Q: What is the target, and where does the antibody sit on it?

The target sequence is: LMDVHVLFSGGKDSSLSAVILKKLGYNPHLITINFGVIPSYKLAEETAKILGFKHKVITLDRKIVEKAADMIIEHKYPGPAIQYVHKTVLEILADEYSILADGTRRDDRVPKLSYSEIQSLEMRKNIQYITPLMGFGYKTLRHLASEFFILEEIKSGTKLSSDYEAEIRHILKERGESPEKYFPEHKQTRVVGLKKEI

The starting antibody Fv is: VH: EVQLVESGGGLVKPGGSLRLSCAASGFTFSDYYMNWVRQTPEKRLEWVAGINTRGSTIYFPDSVQGRFTISRDNAKNSLYLQMNSLRAEDTAVYYCAREPHFEEEYFDYWGQGTTVTVSS VL: DIVMTQTPLSLSVTPGQPASISCKSSQSLLHYIGRTFLNWYLQKPGQSPQLLIYKVSNRFSGVPDRFSGSGSGTDFTLKISRVEAEDVGVYYCMQSIQLPYTFGGGTKVEIK

Backbone model:
């Protein structure tokens, strides 16, 4: 039974990825990345307890998200910055773990590695990188998430998840920028309970 | 069949209070965000309150913040809007609107509306 | 708040002819994840609003294929390929990319 390390935000996508991997016979270990800017990881810790998976917070160099903020200010759009952070996190974790996974979805634009980027990561680091949700469309994901989870959704980044955006928004504020200029508020989700046993 | 039925509208004086209700049927009420949207006499639509599936988080525009309260009773399939310190500009038809959970951000079903008139 | 501007304010259409309604937002409705949060509603005479199109171009259940939505960024269009009598009413666009959700001022469609 192989261990898989799942990048985990406490949201529905990364939670569903972990559940699918468990159902496939893997042993999921959840990893939440923090950059030392704010303790954004605490919501993910709570969700990990609800799911019943082992969970770890890994603190990485704040310079990663400082550069992301630079990119956002320069490009006036956060997509490339989010992609950069995600790729960098995967590169770092690939030095430590041989099977990595995340909640990447077919219908999202970023963060998402291309096929050639996945092949490169896997070959260079001698790892497996698994994106369990990529084979599912939106309607299937909505159905599966609704079958397994009780979700809390709010319009704000302040309470619901431990994704990269929270710390990047904080750095933008420190720099005198308005994060709302770059990161529109829309629903964010967190798993707050289970409807089914995993 | 999805049904949303508003009630509790009426005539009220400025500074007064009114409580609107929305009775839901034909769907699993607790799986949905609920909203109040009003339509002014000029036929403009204005979102005025939202509440998540569990009722743990509520949302308002600045125009009604501090005056309106939204709540839900999932056991009774009911949504409520408490309106305090009413002003003439709150005169409108108030609709209960269902918002699908899970990244859907639109109102797929609306009730028939209940009329609130604020006048001296 | 995001301002939504609809044109025209009203439109008289001969039955069977096309109609086109414009909606412009004061800022982009494209989220960096790649989704655009622009929706269209129809309010028929004496009725409450009903959903027609969500996320720019997706027809809601039961909406005829003569309705189509398009656009990107800040500029959006609702088209009716052949207007029928039951299409009479006021059409509203709505942005749902951020709170507060805001609506356009409406476009009244009438039959000549």
């Amino acid at each position: 039974l192989m261990d898989v390390h799942v990048l985990f935000s406490g949201g529905k996508d990364s939670s569903l990825s972990a559940v699918i991997l468990k159902k496939l016979g893997y042993n999921p270990h959840l990893i939440t990345i923090n950059f030392g800017v704010i303790p954004s990881y605490k919501l993910a810790e709570e969700t990990a307890k609800i799911l019943g998976f082992k969970h770890k917070v890994i603190t990485l160099d704040r310079k990663i998200v400082e550069k992301a903020a630079d990119m956002i200010i320069e490009h006036k759009y956060p997509g490339p910055a989010i992609q950069y952070v995600h790729k960098t996190v995967l590169e770092i974790l690939a030095d430590e773990y041989s099977i990595l996974a995340d909640g990447t979805r077919r219908d999202d634009r970023v963060p998402k590695l291309s096929y050639s980027e996945i092949q490169s990561l896997e070959m260079r680091k001698n790892i497996q990188y698994i994106t369990p949700l990529m084979g599912f469309g939106y309607k299937t994901l909505r159905h599966l998430a609704s079958e397994f989870f009780i979700l809390e959704e709010i319009k704000s980044g302040t309470k619901l998840s431990s994704d990269y955006e929270a710390e990047i928004r904080h750095i933008l504020k420190e720099r005198g920028e308005s994060p709302e200029k770059y990161f529109p508020e829309h629903k964010q989700t967190r798993v707050v309970g289970l409807k089914k046993e995993i | 069949e999805v049904q949303l039925v508003e009630s509790g509208g009426g005539l009220v004086k400025p500074g007064g209070s009114l409580r609107l209700s929305c009775a839901a049927s034909g769907f699993t009420f607790s799986d949905y965000y609920m909203n109040w949207v009003r339509q002014t006499p000029e036929k403009r639509l204005e979102w005025v309150a939202g509440i998540n599936t569990r009722g743990s988080t509520i949302y308002f525009p600045d125009s009604v913040q501090g005056r309106f309260t939204i709540s839900r009773d999932n056991a009774k399939n009911s949504l409520y809007l408490q309106m305090n310190s009413l002003r003439a500009e709150d005169t409108a038809v108030y609709y209960c609107a269902r918002e699908p959970h899970f990244e859907e951000e639109y109102f797929d079903y609306w009730g028939q509306g209940t009329t609130v008139t604020v006048s001296s | 708040d995001i301002v939504m501007t609809q044109t025209p304010l009203s439109l008289s259409v001969t039955p069977g002819q096309p109609a086109s309604i414009s909606c412009k937002s004061s800022q982009s409705l494209l989220h960096y994840i790649g989704r655009t949060f622009l929706n269209w509603y129809l309010q028929k005479p004496g009725q409450s609003p009903q959903l027609l199109i969500y996320k720019v171009s997706n027809r809601f259940s039961g909406v005829p294929d003569r309705f189509s939505g398009s656009g990107s960024g800040t500029d959006f269009t609702l088209k009716i390929s052949r207007v029928e009598a039951e299409d009479v009413g006021v059409y509203y666009c709505m942005q749902s990319i951020q709170l507060p959700y805001t609506f356009g001022g409406g476009t009244k469609v009438e039959i000549k």

A: The target is the protein with UniProt accession Q58102. Its site includes helices bearing Lys12, Tyr138 and Arg142, a strand from Ile150 to Lys155, a loop around Asp108, and the stretch from Phe183 to Lys187. Every structure and outcome here is a computed prediction, with no laboratory measurement behind it. HC and LC mark the antibody's heavy and light chains, each numbered sequentially.

Q: Taking the starting design as the template, what does LC Y32V/F37A do?

A: It is predicted to bind worse. Two aromatic side chains in CDR-L1 become small aliphatic ones, which may remove useful packing surface. Neither design can be placed reliably on the target, so contacts cannot confirm that.

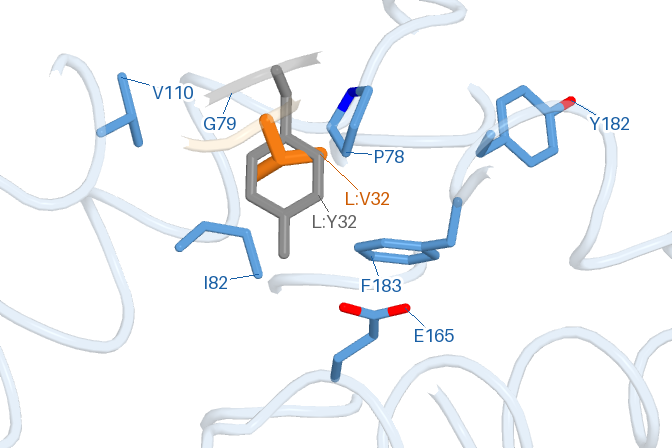
LC Y32V near target Pro78, Ile82, Glu165 and Phe183, with the old side chain gray, the new one orange and target residues blue. Throughout, dashed lines are the polar contacts of just the one model drawn; the text counts only contacts that most of the models share.

Q: What about HC E104V with LC R35E?

A: Predicted affinity is essentially unchanged, and the template stays. CDR-H3 loses an acid and CDR-L1 has a charge reversed, but the binding geometry remains too uncertain to interpret.

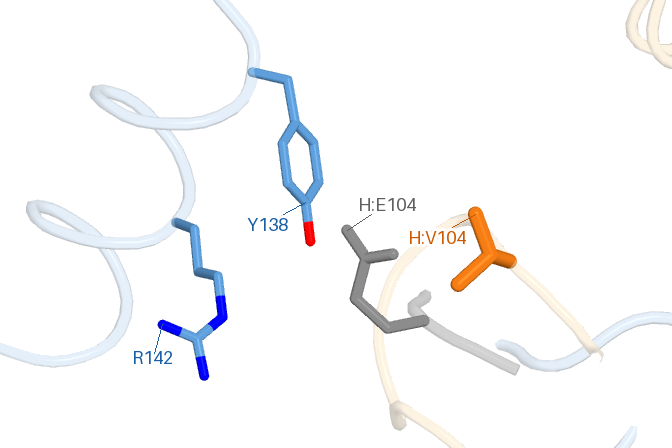
HC E104V beside target Tyr138 and Arg142.

Q: How does HC H101W with LC F37Y fare?

A: This variant is predicted to bind far better and becomes the template. The antibody now has a well-defined position, with HC Trp101 in CDR-H3 resting against target Arg142, Ser146 and Leu151. LC Tyr37 makes no consistent target contact. The broad indole ring plausibly covers the leucine and the arginine's long side chain better than histidine can, though the effects of the two replacements cannot be separated.

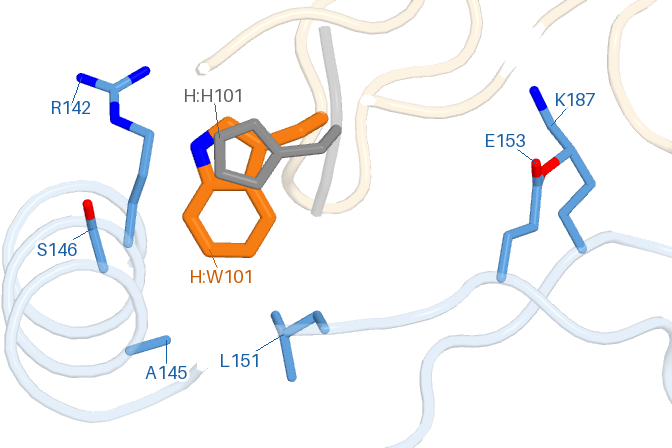
HC H101W among target Arg142, Ala145, Ser146 and Leu151.

Q: What happens with HC W101H/E103G?

A: Predicted affinity is far lower, and the complex is no longer well defined. Besides the tryptophan, the variant gives up HC Glu103, which forms salt bridges with target Lys12 and Arg105 despite lying near Asp13. Glycine may also loosen CDR-H3. Either replacement could contribute.

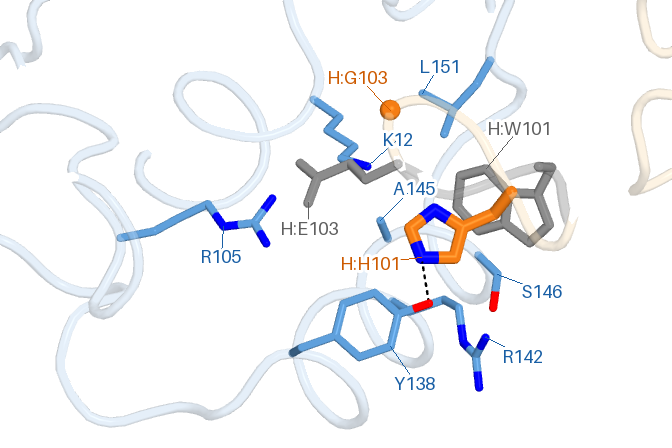
HC W101H/E103G with target Lys12, Arg105, Arg142 and Leu151.

Q: And HC W101H with LC R35T?

A: That pair is predicted to bind much worse, with no dependable placement. In the template, LC Arg35 pairs with target Asp108, although it also sits near the like-charged Arg105. Threonine cannot supply that salt bridge, and the tryptophan's packing surface goes at the same time.

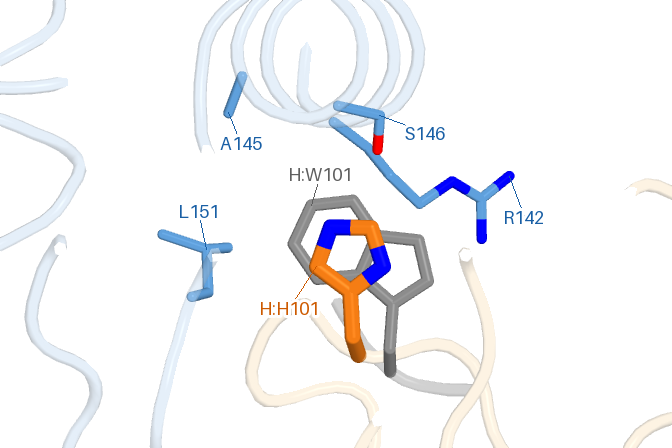
HC W101H beside target Arg142, Ala145, Ser146 and Leu151.

Q: What if HC W101H comes with LC R35Y?

A: Again the predicted affinity is far lower, and the antibody's position is uncertain. Tyrosine offers more bulk than threonine but still no positive charge for target Asp108. The shared loss of HC Trp101 is a likely cause, though it is not isolated.

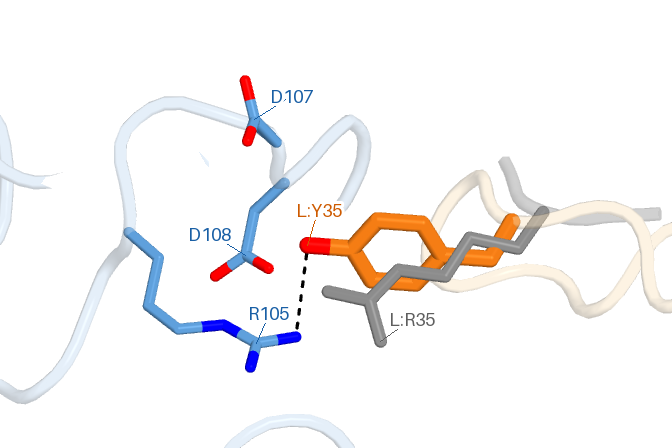
LC R35Y near target Arg105, Asp107 and Asp108.

Q: What does LC I33D do?

A: The variant is predicted to bind worse. LC Ile33, in CDR-L1, makes a backbone-to-backbone hydrogen bond with target Arg109, whereas aspartate only grazes Asp108, Arg109 and Val110. A negative charge beside target Asp108 may push the loops apart. Farther away, HC Ser56 gains a hydrogen bond to target Glu152, but HC Trp101 loses contact with target Leu151.

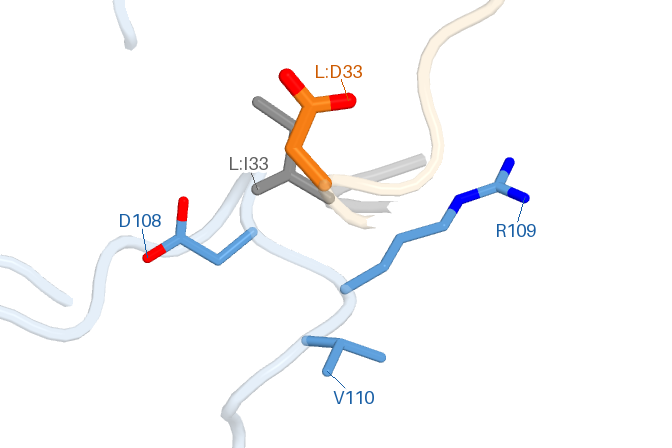
LC I33D beside target Asp108, Arg109 and Val110.

Q: How about HC W101H/E105R?

A: Much worse binding is predicted, and no reliable arrangement emerges. HC Glu105 lies against target Lys187 in the template, so arginine could bring two positive charges together. With the tryptophan also gone, the cost of that reversal is unknown.

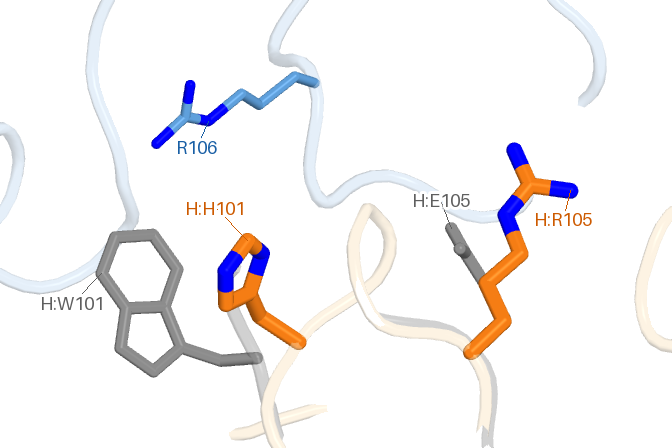
HC W101H/E105R near target Arg106, with the old binder laid onto the new pose.

Q: What is the result of LC I33Q?

A: Predicted affinity is higher, making this the template. Glutamine keeps the backbone hydrogen bond to target Arg109. Being polar but neutral, it may suit this charged loop better than oily isoleucine or acidic aspartate. CDR-H3 contacts shift too: HC Glu104 gains a salt bridge with target Arg142, while HC Phe102 leaves target Tyr138 and Leu141 and meets Thr189. The benefit may therefore be partly indirect.

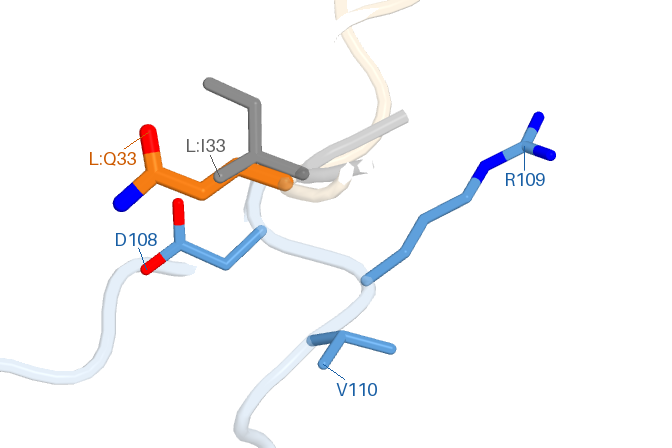
LC I33Q alongside target Asp108, Arg109 and Val110.

Q: And HC E99Y?

A: It is predicted to bind far worse. HC Glu99, in CDR-H3, forms a salt bridge with target Lys187. Tyrosine instead hydrogen-bonds to target Glu153, while HC Tyr33 and HC Asn52 lose their own bonds to that residue. The ring appears to sacrifice a charge pair and disturb the neighboring polar network.

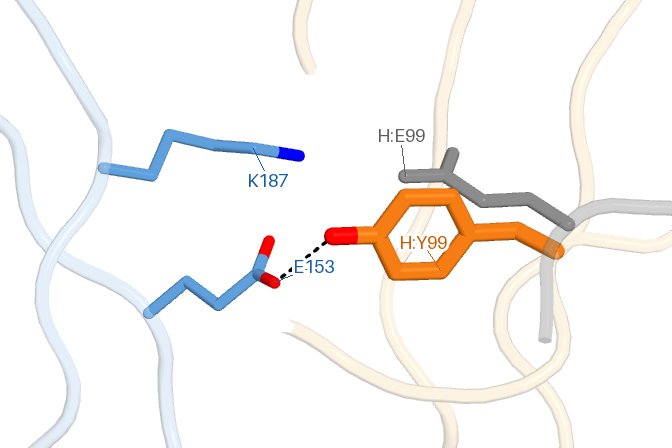
HC E99Y with target Glu153 and Lys187.

Q: What comes of HC G50M?

A: Predicted affinity is lower. HC Gly50, in CDR-H2, has no lasting contact with the target, and methionine only brushes Glu153 and Lys187. Meanwhile HC Asn52 loses its hydrogen bond to target Glu153, and HC Tyr59 shifts from target Lys187 to Lys155. The flexible side chain may unsettle its neighbors without adding enough contact to compensate.

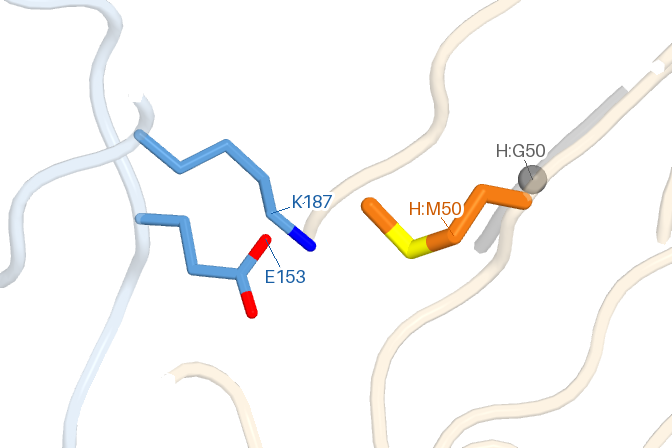
HC G50M near target Glu153 and Lys187.

Q: What comes of HC G50W?

A: This replacement is predicted to bind better and joins the template. Tryptophan lies against target Glu153 and Lys187, which glycine does not reach. HC Tyr59 again trades target Lys187 for Lys155, but now also hydrogen-bonds to the Glu153 backbone. Given methionine's result, a rigid, flat ring seems to matter more than added bulk alone.

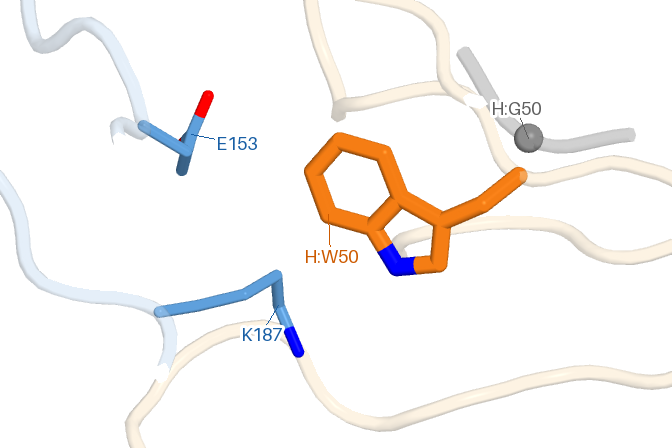
HC G50W near target Glu153 and Lys187.

Q: How does LC I97Y/L99R compare?

A: Its predicted affinity is far lower, and its position on the target is unresolved. In the template's CDR-L3, LC Ile97 touches target Pro184 and makes a backbone hydrogen bond to His186, while LC Leu99 rests against target Lys155 and Lys187. Those lysines could repel arginine, and tyrosine may crowd the proline, but the blame cannot be divided.

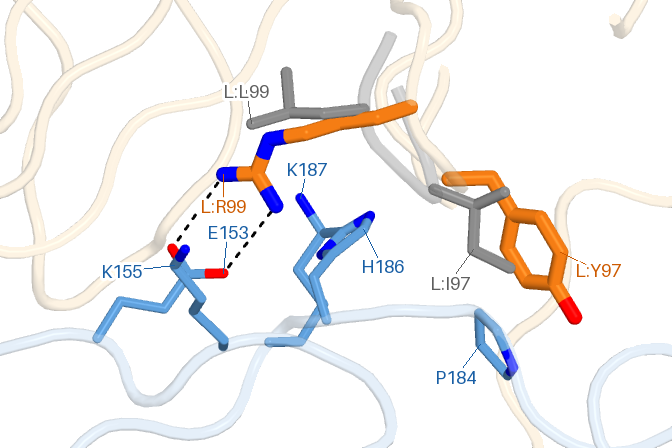
LC I97Y/L99R among target Lys155, Pro184, His186 and Lys187.

Q: What about HC N52H?

A: Worse binding is predicted, so the template stays. HC Asn52, in CDR-H2, hydrogen-bonds to target Glu153. Histidine touches target Glu152 and Glu153 but bonds to the Leu151 backbone instead, and HC Tyr59 loses its bond to the target's Glu153 backbone. The smaller amide probably fits this network more closely.

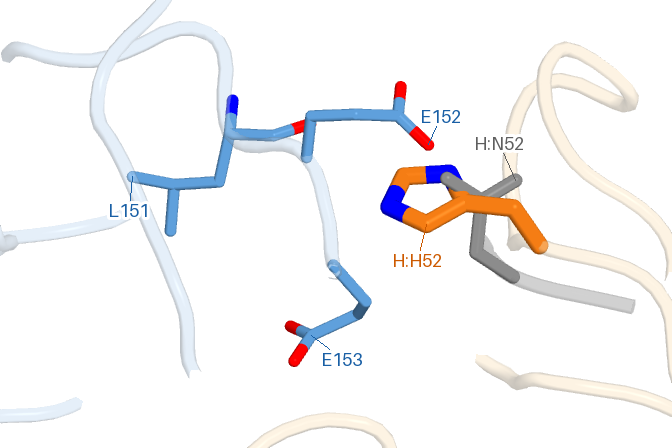
HC N52H beside target Leu151, Glu152 and Glu153.

Q: Which design ranks highest overall?

A: The one carrying HC G50W/H101W and LC I33Q/F37Y. It is predicted to bind far better than the start, with a confidently modelled interface.

Its sequence is: VH: EVQLVESGGGLVKPGGSLRLSCAASGFTFSDYYMNWVRQTPEKRLEWVAWINTRGSTIYFPDSVQGRFTISRDNAKNSLYLQMNSLRAEDTAVYYCAREPWFEEEYFDYWGQGTTVTVSS VL: DIVMTQTPLSLSVTPGQPASISCKSSQSLLHYQGRTYLNWYLQKPGQSPQLLIYKVSNRFSGVPDRFSGSGSGTDFTLKISRVEAEDVGVYYCMQSIQLPYTFGGGTKVEIK

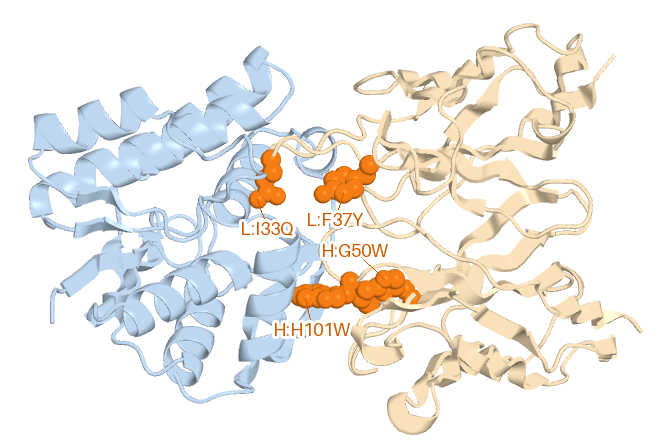
The whole final complex, with the target pale blue, the binder pale orange and side chains that differ from the start as orange spheres.

Q: What does this target want from a binder?

A: The predictions favor large aromatic side chains laid over the long side chains of the site: HC Trp101 on target Arg142 and Leu151, HC Trp50 on target Glu153 and Lys187, and the unvaried HC Phe102 on target Lys12, Tyr138 and Leu141. Around them they favor complementary charges, with HC Glu99 and Glu105 facing target Lys187, HC Glu103 facing target Lys12 and Arg105, and LC Arg35 facing target Asp108. Of these charges, only HC Glu99 is tested alone.

Hydrogen-bonding side chains at HC Tyr33 and Asn52 suit target Glu153, and neutral LC Gln33 suits the target's Asp108 loop. LC Tyr32 covers target Pro78, Ile82 and Phe183, while aliphatic LC Ile97 and Leu99 meet target Pro184 and the nearby lysines.

The predictions argue against aspartate at LC 33, methionine at HC 50, histidine at HC 52 and tyrosine at HC 99. On the evidence of paired replacements, they also disfavor histidine at HC 101, shrinking LC 32 and 37 together, and combining tyrosine at LC 97 with arginine at LC 99.